User: The target is a K Homology domain-containing protein from Bacillota.

Target sequence: MEILDSMLSTIPASRGELSRYAPKILTMTINPDKIRDVIGPSGKQINKIIEDTGVKIDIEQDGTIFISSTEEDMNQKAKKKLLKIL

Starting nanobody, numbered sequentially: QVQLVESGGGSVQAGGSLRLSCAASGRTSSIFMMAWFRQAPGKERENVAVIILIADSTYYAESVKGRFTISRDNAKNTVYLQMNSLKPEDTAVYYCAANLRFRSDKYRPEAYDYWGQGTQVTVSS

Predicted structure:
């Protein structure tokens, strides 16, 4: 993918330092029946969490949630916000 | 797997309207998100609209807000893009896309695993 190549070409040559900028992934599991609540009406619930924390959130239909960002503190903040919905 | 087939493209004068359809088949009950993308010659594929089916959430690119509406008909496993007040800059190949999970990067093509073949929309001045 040209976009991925462009991003990699702007990173310093040291491969060891790339691991510091890689996304950190936090996984949690919820009852699948609660996915609608996490997203919220018109997606407003999950959008606010994403705006407040800057994380990427992926939700599988089985209730598995992946939270990723370069900042572990933000991942934990997003998880805490998701748990309050439940 | 999921198969997506677009239809409804064509030529129209500026100010006109078109409605695109995207018929889904296969594992349609597993579809979480559907989207319309478009690609004009020499440009990158860009998101036009997204619908998150479980929450009936819709999202639109700024350039089409107020003119385009994404909607669905679950009985027919079909998603539509109603395009009103069309402009020459809306000329592009329009693609339907789908994914079986929620992705917060839903505006990027990389968020979607399934794609249709595309349908041409041409808006003349």
């Amino acid at each position: 993918m040209e976009i991925l190549d462009s991003m990699l070409s702007t990173i310093p040559a040291s491969r060891g330092e790339l691991s510091r900028y890689a996304p950190k992934i936090l996984t949690m599991t919820i009852n699948p029946d609660k996915i609608r609540d996490v997203i919220g009406p018109s997606g407003k619930q999950i959008n606010k969490i994403i705006e407040d924390t800057g994380v990427k959130i992926d939700i599988e239909q089985d209730g598995t949630i992946f939270i990723s960002s370069t900042e572990e503190d933000m991942n934990q903040k997003a998880k805490k916000k998701l748990l309050k919905i439940l | 797997q999921v198969q997506l087939v677009e239809s409804g493209g064509g030529s129209v004068q500026a100010g006109g309207s078109l409605r695109l359809s995207c018929a889904a088949s296969g594992r349609t009950s597993s579809i979480f998100m559907m989207a319309w993308f478009r690609q004009a010659p020499g440009k990158e594929r860009e998101n036009v609209a997204v619908i998150i089916l479980i929450a009936d959430s819709t999202y639109y690119a700024e350039s089409v807000k107020g003119r385009f509406t994404i909607s669905r008909d679950n009985a027919k496993n079909t998603v539509y893009l109603q395009m009103n007040s069309l402009k020459p800059e809306d000329t592009a190949v329009y693609y339907c896309a789908a994914n079986l999970r929620f992705r917060s990067d839903k505006y990027r093509p990389e968020a979607y695993d399934y794609w249709g073949q595309g349908t041409q929309v041409t808006v003349s001045s």

All structures and binding effects here are model predictions, and experiments might show otherwise.

The first round changes the binder's I to E at position 54, in CDR2, and F to W at position 102, in CDR3. What happens?

Model: I54 rests against target I35 and hydrogen-bonds through its backbone to R36. F102 lies against target I46, I57 and I59, pairing backbones with I59. Predicted affinity is much lower, so the starting sequence remains the working design. E54 keeps the backbone bond but loses I35. W102 additionally reaches target I39 and I50, while binder S57 and Y59 lose hydrogen bonds. The larger ring may shift the fit, though either mutation could be responsible.

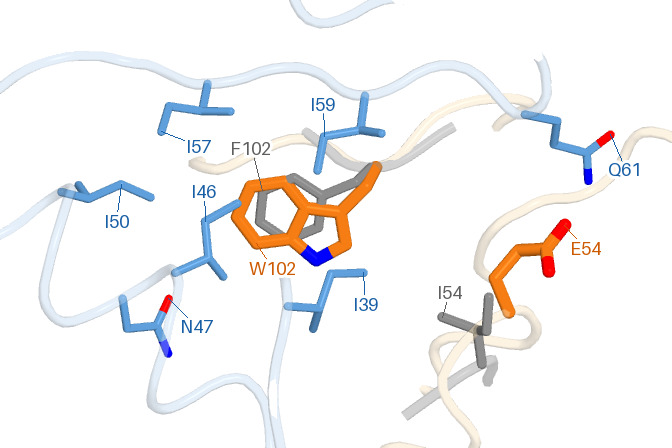
Positions 102 (F to W) and 54 (I to E) near target I39, I46 and I59, with old side chains gray, new ones orange and target residues blue. Throughout, dashed lines are the polar contacts of just the one model drawn; a bond that most other predictions lack is treated as absent in the text.

User: What about F to G at position 102 with E to R at position 110?

Model: F102 covers the target's isoleucines, while E110 has no lasting contact. The pair is predicted to weaken binding sharply, and no reliable complex emerges. Losing the ring's hydrophobic contact is the likelier cause.

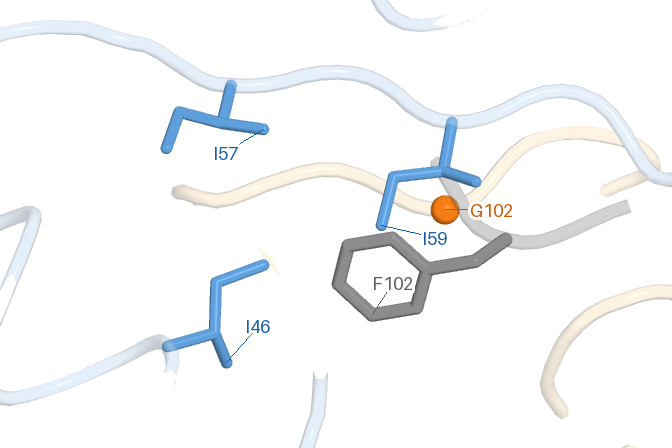
F to G at position 102, with target I46, I57 and I59.

User: And S to A at position 57?

Model: This CDR2 serine touches target S42 and hydrogen-bonds to the G43 backbone. The mutation is expected to help, and it enters the working design. Alanine keeps the S42 contact without the bond, so the hydroxyl seems dispensable, perhaps barely repaying the cost of shedding water.

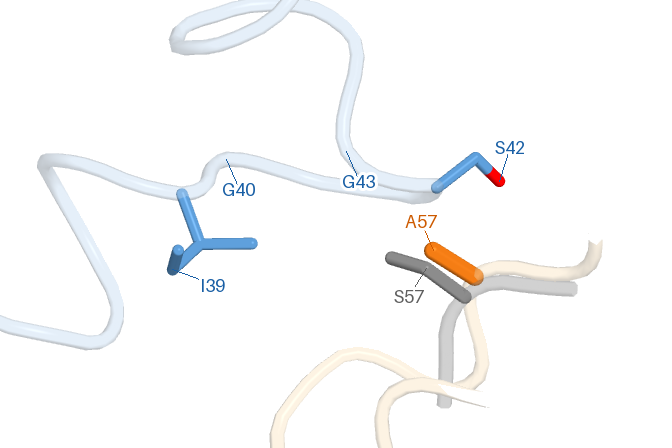
S to A at position 57, with target S42 and G43.

User: Y to E at position 59, plus F to R at position 102?

Model: Binder Y59 now only grazes target S42, G43 and N47, and F102 sits on the isoleucines. Predicted affinity is far lower, with no dependable pose. A charge probably suits that hydrophobic patch poorly, although the mutations are not separated.

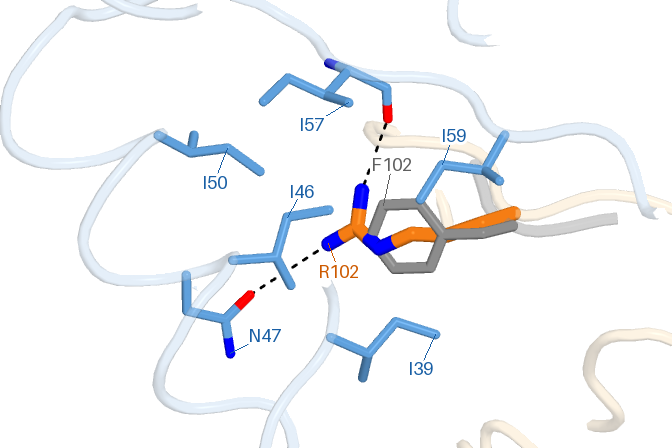
F to R at position 102, with target I46, I57 and I59.

User: Suppose F to R at position 102 comes with I to E at position 54.

Model: I54 makes its backbone bond to target R36, and F102 its usual contacts. This is expected to hurt badly, again leaving the binder's placement uncertain. Arginine at 102 is common to both rounds, which strengthens the suspicion against it.

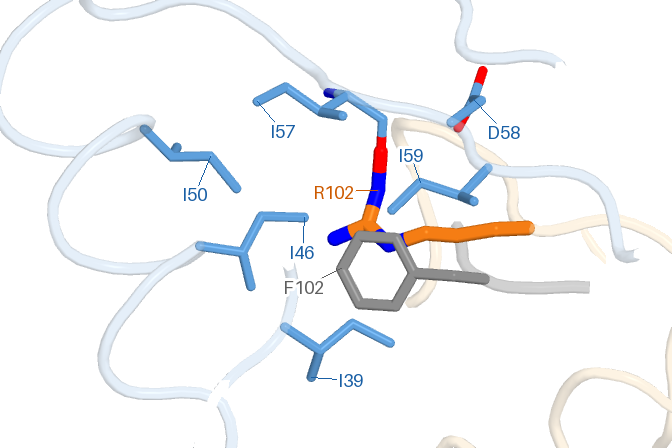
F to R at position 102, with target I46, I50, I57 and I59.

User: How about R to N at position 101 and S to G at position 104?

Model: In CDR3, R101 forms a salt bridge with target E60. S104 nestles against target I50 and I57, bonding to the I57 backbone through both its backbone and its hydroxyl. Predicted affinity is lower. N101 touches E60 and bonds to the target's Q61 backbone, but has no salt bridge. G104 keeps the backbone pairing and adds a bond to target D58, yet loses the side-chain contacts. Either loss could matter.

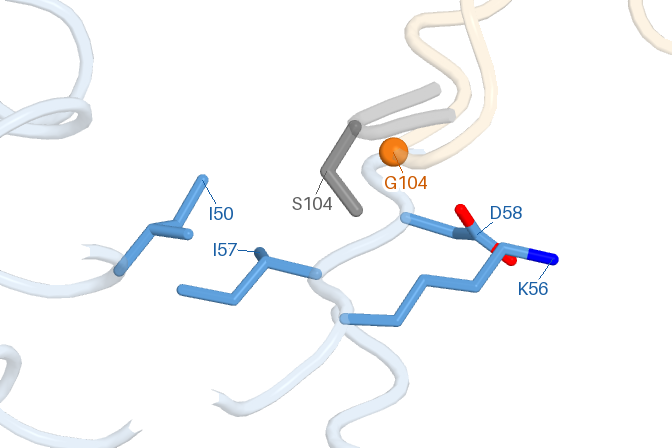
S to G at position 104, with target I50, I57 and D58.

User: What does F to W at position 102 do alone?

Model: It replaces the ring lying on target I46, I57 and I59. This is predicted to weaken binding greatly, and no trustworthy pose results. Hydrophobicity is evidently not enough, and tryptophan's fused rings are probably too bulky.

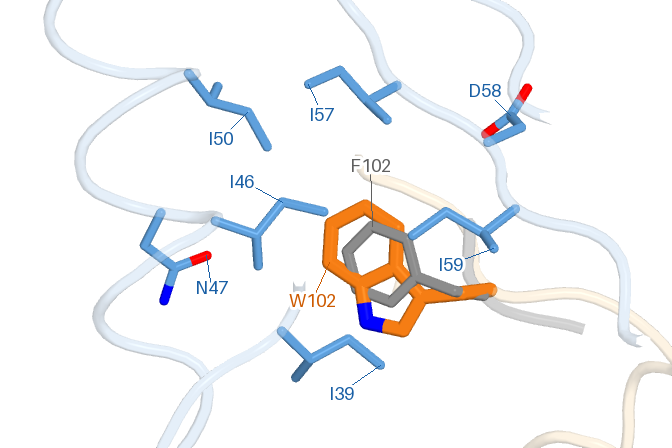
F to W at position 102, with target I39, I46, I57 and I59.

User: And K to P at position 106?

Model: K106, in CDR3, only brushes target N47. The mutation is expected to hurt. Proline makes no steady contact, and so small a loss explains little. Its rigid backbone may distort the loop.

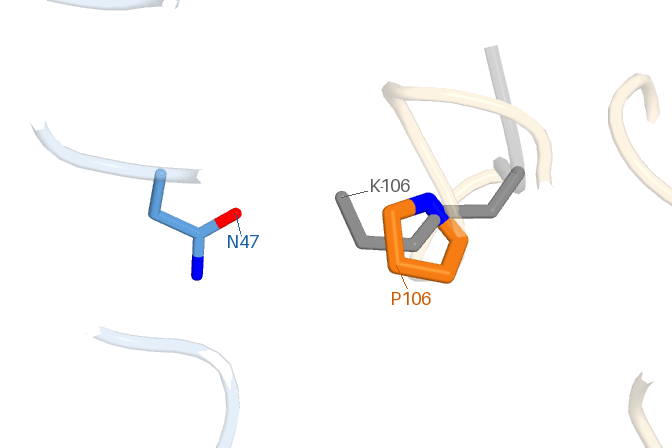
K to P at position 106, with target N47.

User: S to G at position 30, together with S to L at position 104?

Model: S30, in CDR1, bonds through its backbone to target Q61, and S104 grips target I57. Predicted affinity is much lower, without a credible pose. Leucine may crowd the serine's place, though glycine could also loosen CDR1.

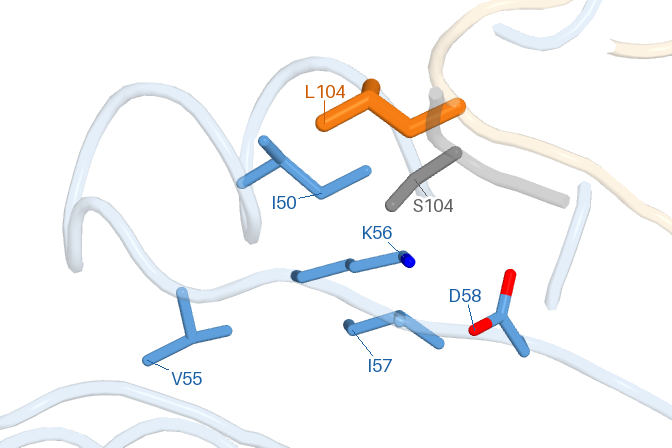
S to L at position 104, with target I50, K56 and I57.

User: What about S to G at position 104 by itself?

Model: The serine touches target I50 and bonds to the I57 backbone. Removing its side chain is predicted to weaken binding. Glycine retains the backbone pairing and gains a bond to target D58, but that apparently cannot replace the hydroxyl bond and close packing.

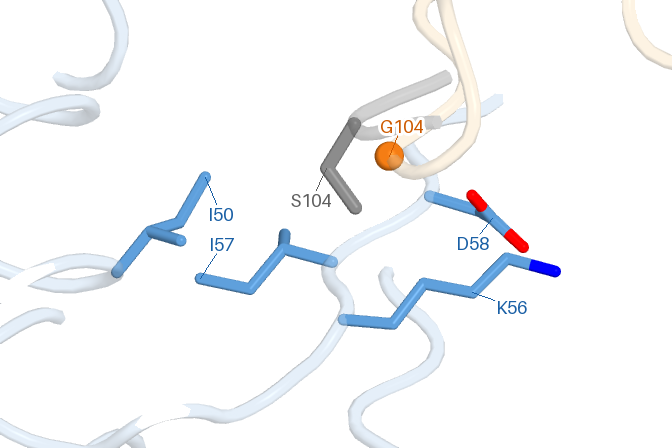
S to G at position 104, with target I50, I57 and D58.

User: R to L at position 103 and S to E at position 104?

Model: R103 forms a salt bridge with target D58, though near the like-charged K56, and S104 holds target I57. The combination is expected to hurt considerably. L103 merely leans on D58. E104 keeps the backbone pairing, touches target I50 and K56 and bonds through its backbone to D58, but lacks the hydroxyl bond. Trading a positive charge for a negative one near D58 may add to the cost.

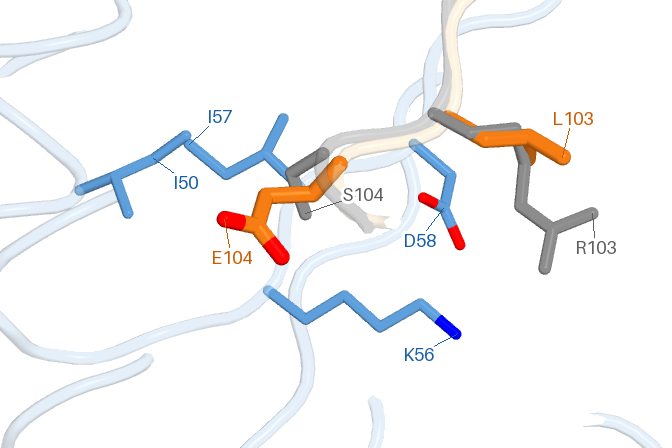
S to E at position 104 and R to L at position 103, with target K56, I57 and D58.

User: And S to M at position 104?

Model: Serine there pairs with the target's strand at I57 and touches I50. Predicted affinity is far lower. Methionine reaches target I50 and K56 and makes a backbone bond to D58, but the bonds to I57 disappear. The longer side chain probably pries the backbones apart.

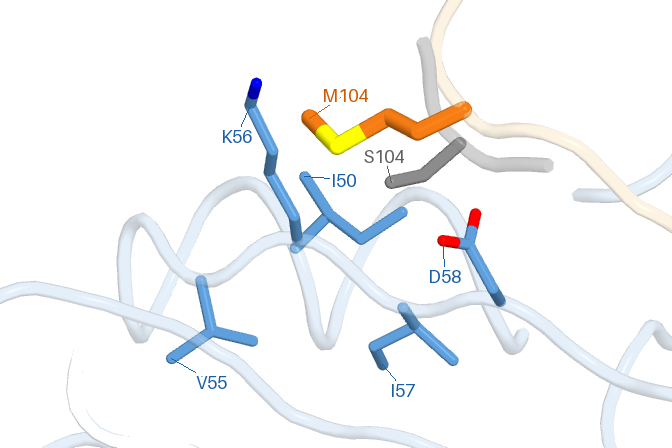
S to M at position 104, with target I50, K56 and I57.

User: What if I to W at position 54 accompanies S to M at position 104?

Model: I54 bonds to target R36, and S104 to target I57. Together the mutations are predicted to weaken binding severely, with no convincing pose. Methionine alone is costly, so this says little about tryptophan.

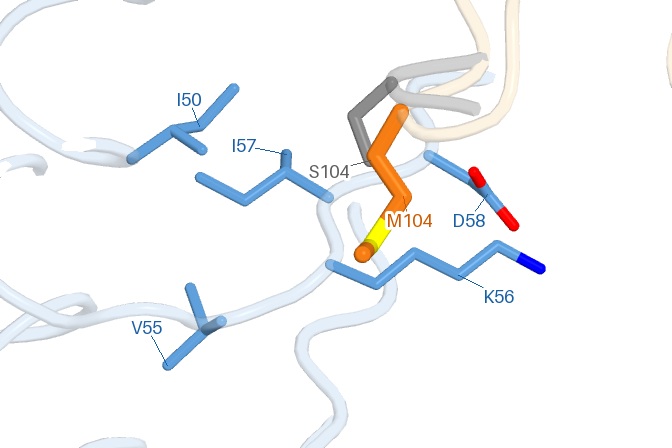
S to M at position 104, laid onto the working design's pose, with target I50, K56 and I57.

User: A to Y at position 57, R to Y at position 101 and F to D at position 102?

Model: A57 touches target S42, R101 pairs with target E60, and F102 covers the isoleucines. This is expected to hurt greatly, and the binder finds no reliable position. Aspartate on a hydrophobic patch is a plausible cause, but the other mutations may contribute.

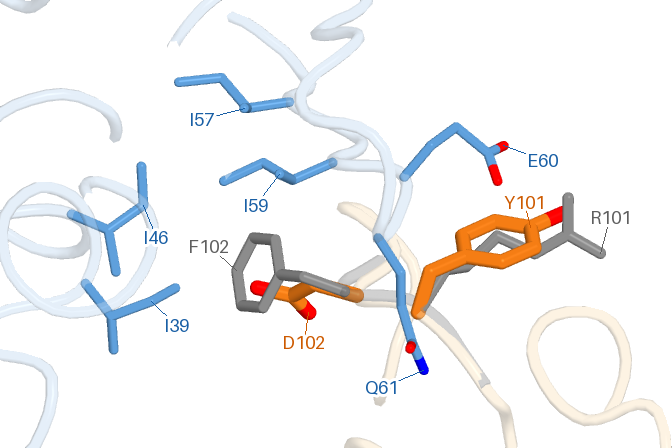
F to D at position 102 and R to Y at position 101, laid onto the working design's pose, with target I46, I59 and E60.

User: F to Y at position 102 with Y to G at position 107?

Model: F102 contacts target I46, I57 and I59, while Y107 has no steady partner. Predicted affinity is higher, and both mutations join the working design. Y102 preserves those contacts and the backbone pairing, probably because its ring matches phenylalanine's. G107 makes no lasting contact either, so the contacts don't explain the gain or show which mutation supplies it.

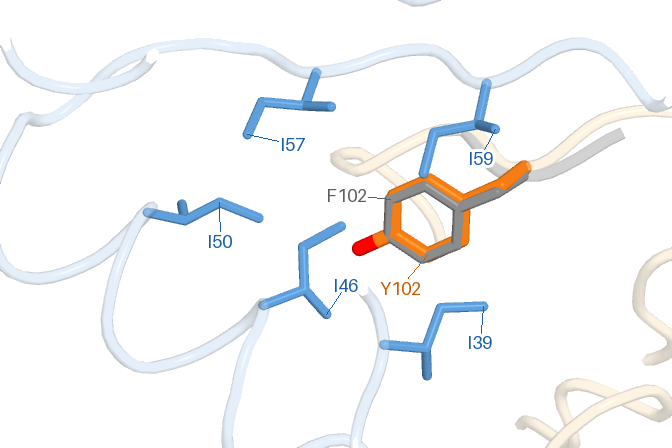
F to Y at position 102, with target I46, I57 and I59.

User: K to F at position 106, R to L at position 108 and E to S at position 110?

Model: Of these CDR3 residues, only K106 even grazes the target, at N47. The set is predicted to strengthen binding and is carried forward. None of the new residues contacts the target steadily. However, binder R101 gains a salt bridge to target D58, while binder L100 loses a backbone bond to target Q61. The effect may be indirect, through the loop's shape.

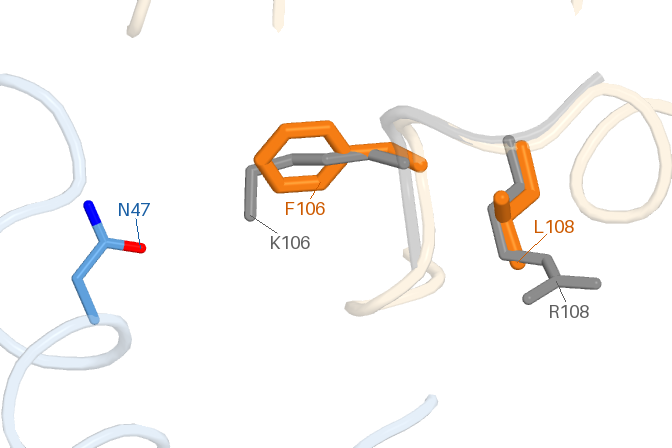
K to F at position 106 and R to L at position 108, with target N47.

User: A to V at position 57 and L to D at position 100?

Model: A57 rests on target S42, and L100, in CDR3, lightly touches target Q61. The pair is expected to help and is kept. V57 stays on S42, and D100 makes a backbone bond to Q61. Binder I52 gains contact with target I39, while binder I54, A55 and R101 lose packing on I35, I39 and D58, respectively. A snugger valine or the restored bond could explain the gain.

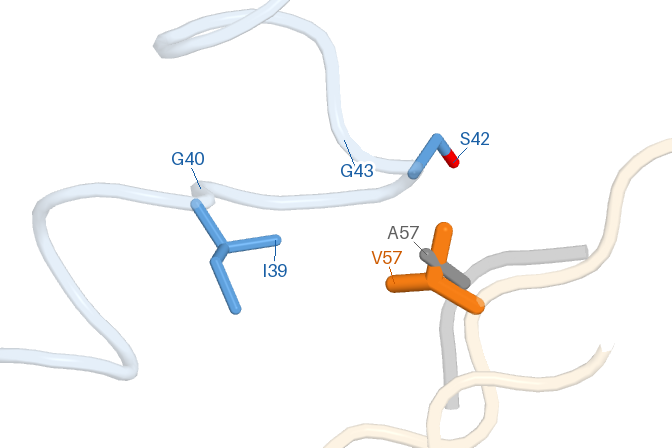
A to V at position 57, with target I39, S42 and G43.

User: Which design is best overall?

Model: This working design, with a confidently modelled interface and much higher predicted affinity than the start: QVQLVESGGGSVQAGGSLRLSCAASGRTSSIFMMAWFRQAPGKERENVAVIILIADVTYYAESVKGRFTISRDNAKNTVYLQMNSLKPEDTAVYYCAANDRYRSDFGLPSAYDYWGQGTQVTVSS

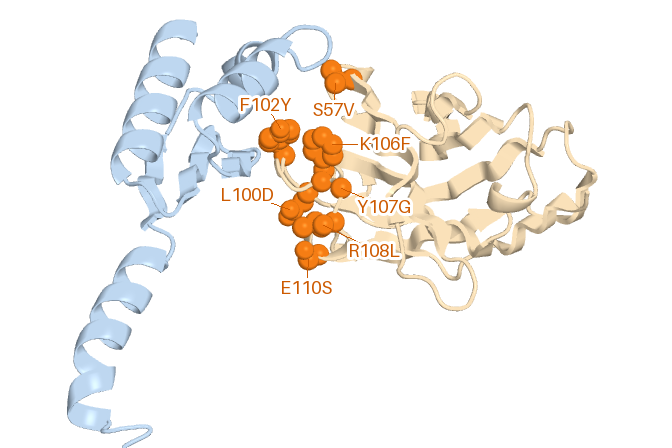
The whole final complex, with the target pale blue, the binder pale orange and side chains that differ from the start as orange spheres.

User: What does this target want from a binder?

Model: The predictions favor a CDR3 that pairs backbones with the target's strand at I57 and I59. Binder position 102 wants a single aromatic ring, F or Y, over target I46, I57 and I59. Position 104 wants serine, small and able to bond to the target's backbone.

Around that core, binder R101 and D105 form salt bridges with target E60 and K56, and R103 lies against target D58, though none is tested alone. Binder F32 and I52 cover target I39, Y59 bonds to target N47, and the backbones at 30, 54 and 100 bond to target Q61 or R36. A small nonpolar side chain suits position 57, beside target S42.

The predictions disfavor tryptophan at 102, glycine or methionine at 104, and proline at 106. Glycine or a charge at 102, and leucine or glutamate at 104, also look unfavorable, although they appear only alongside other mutations.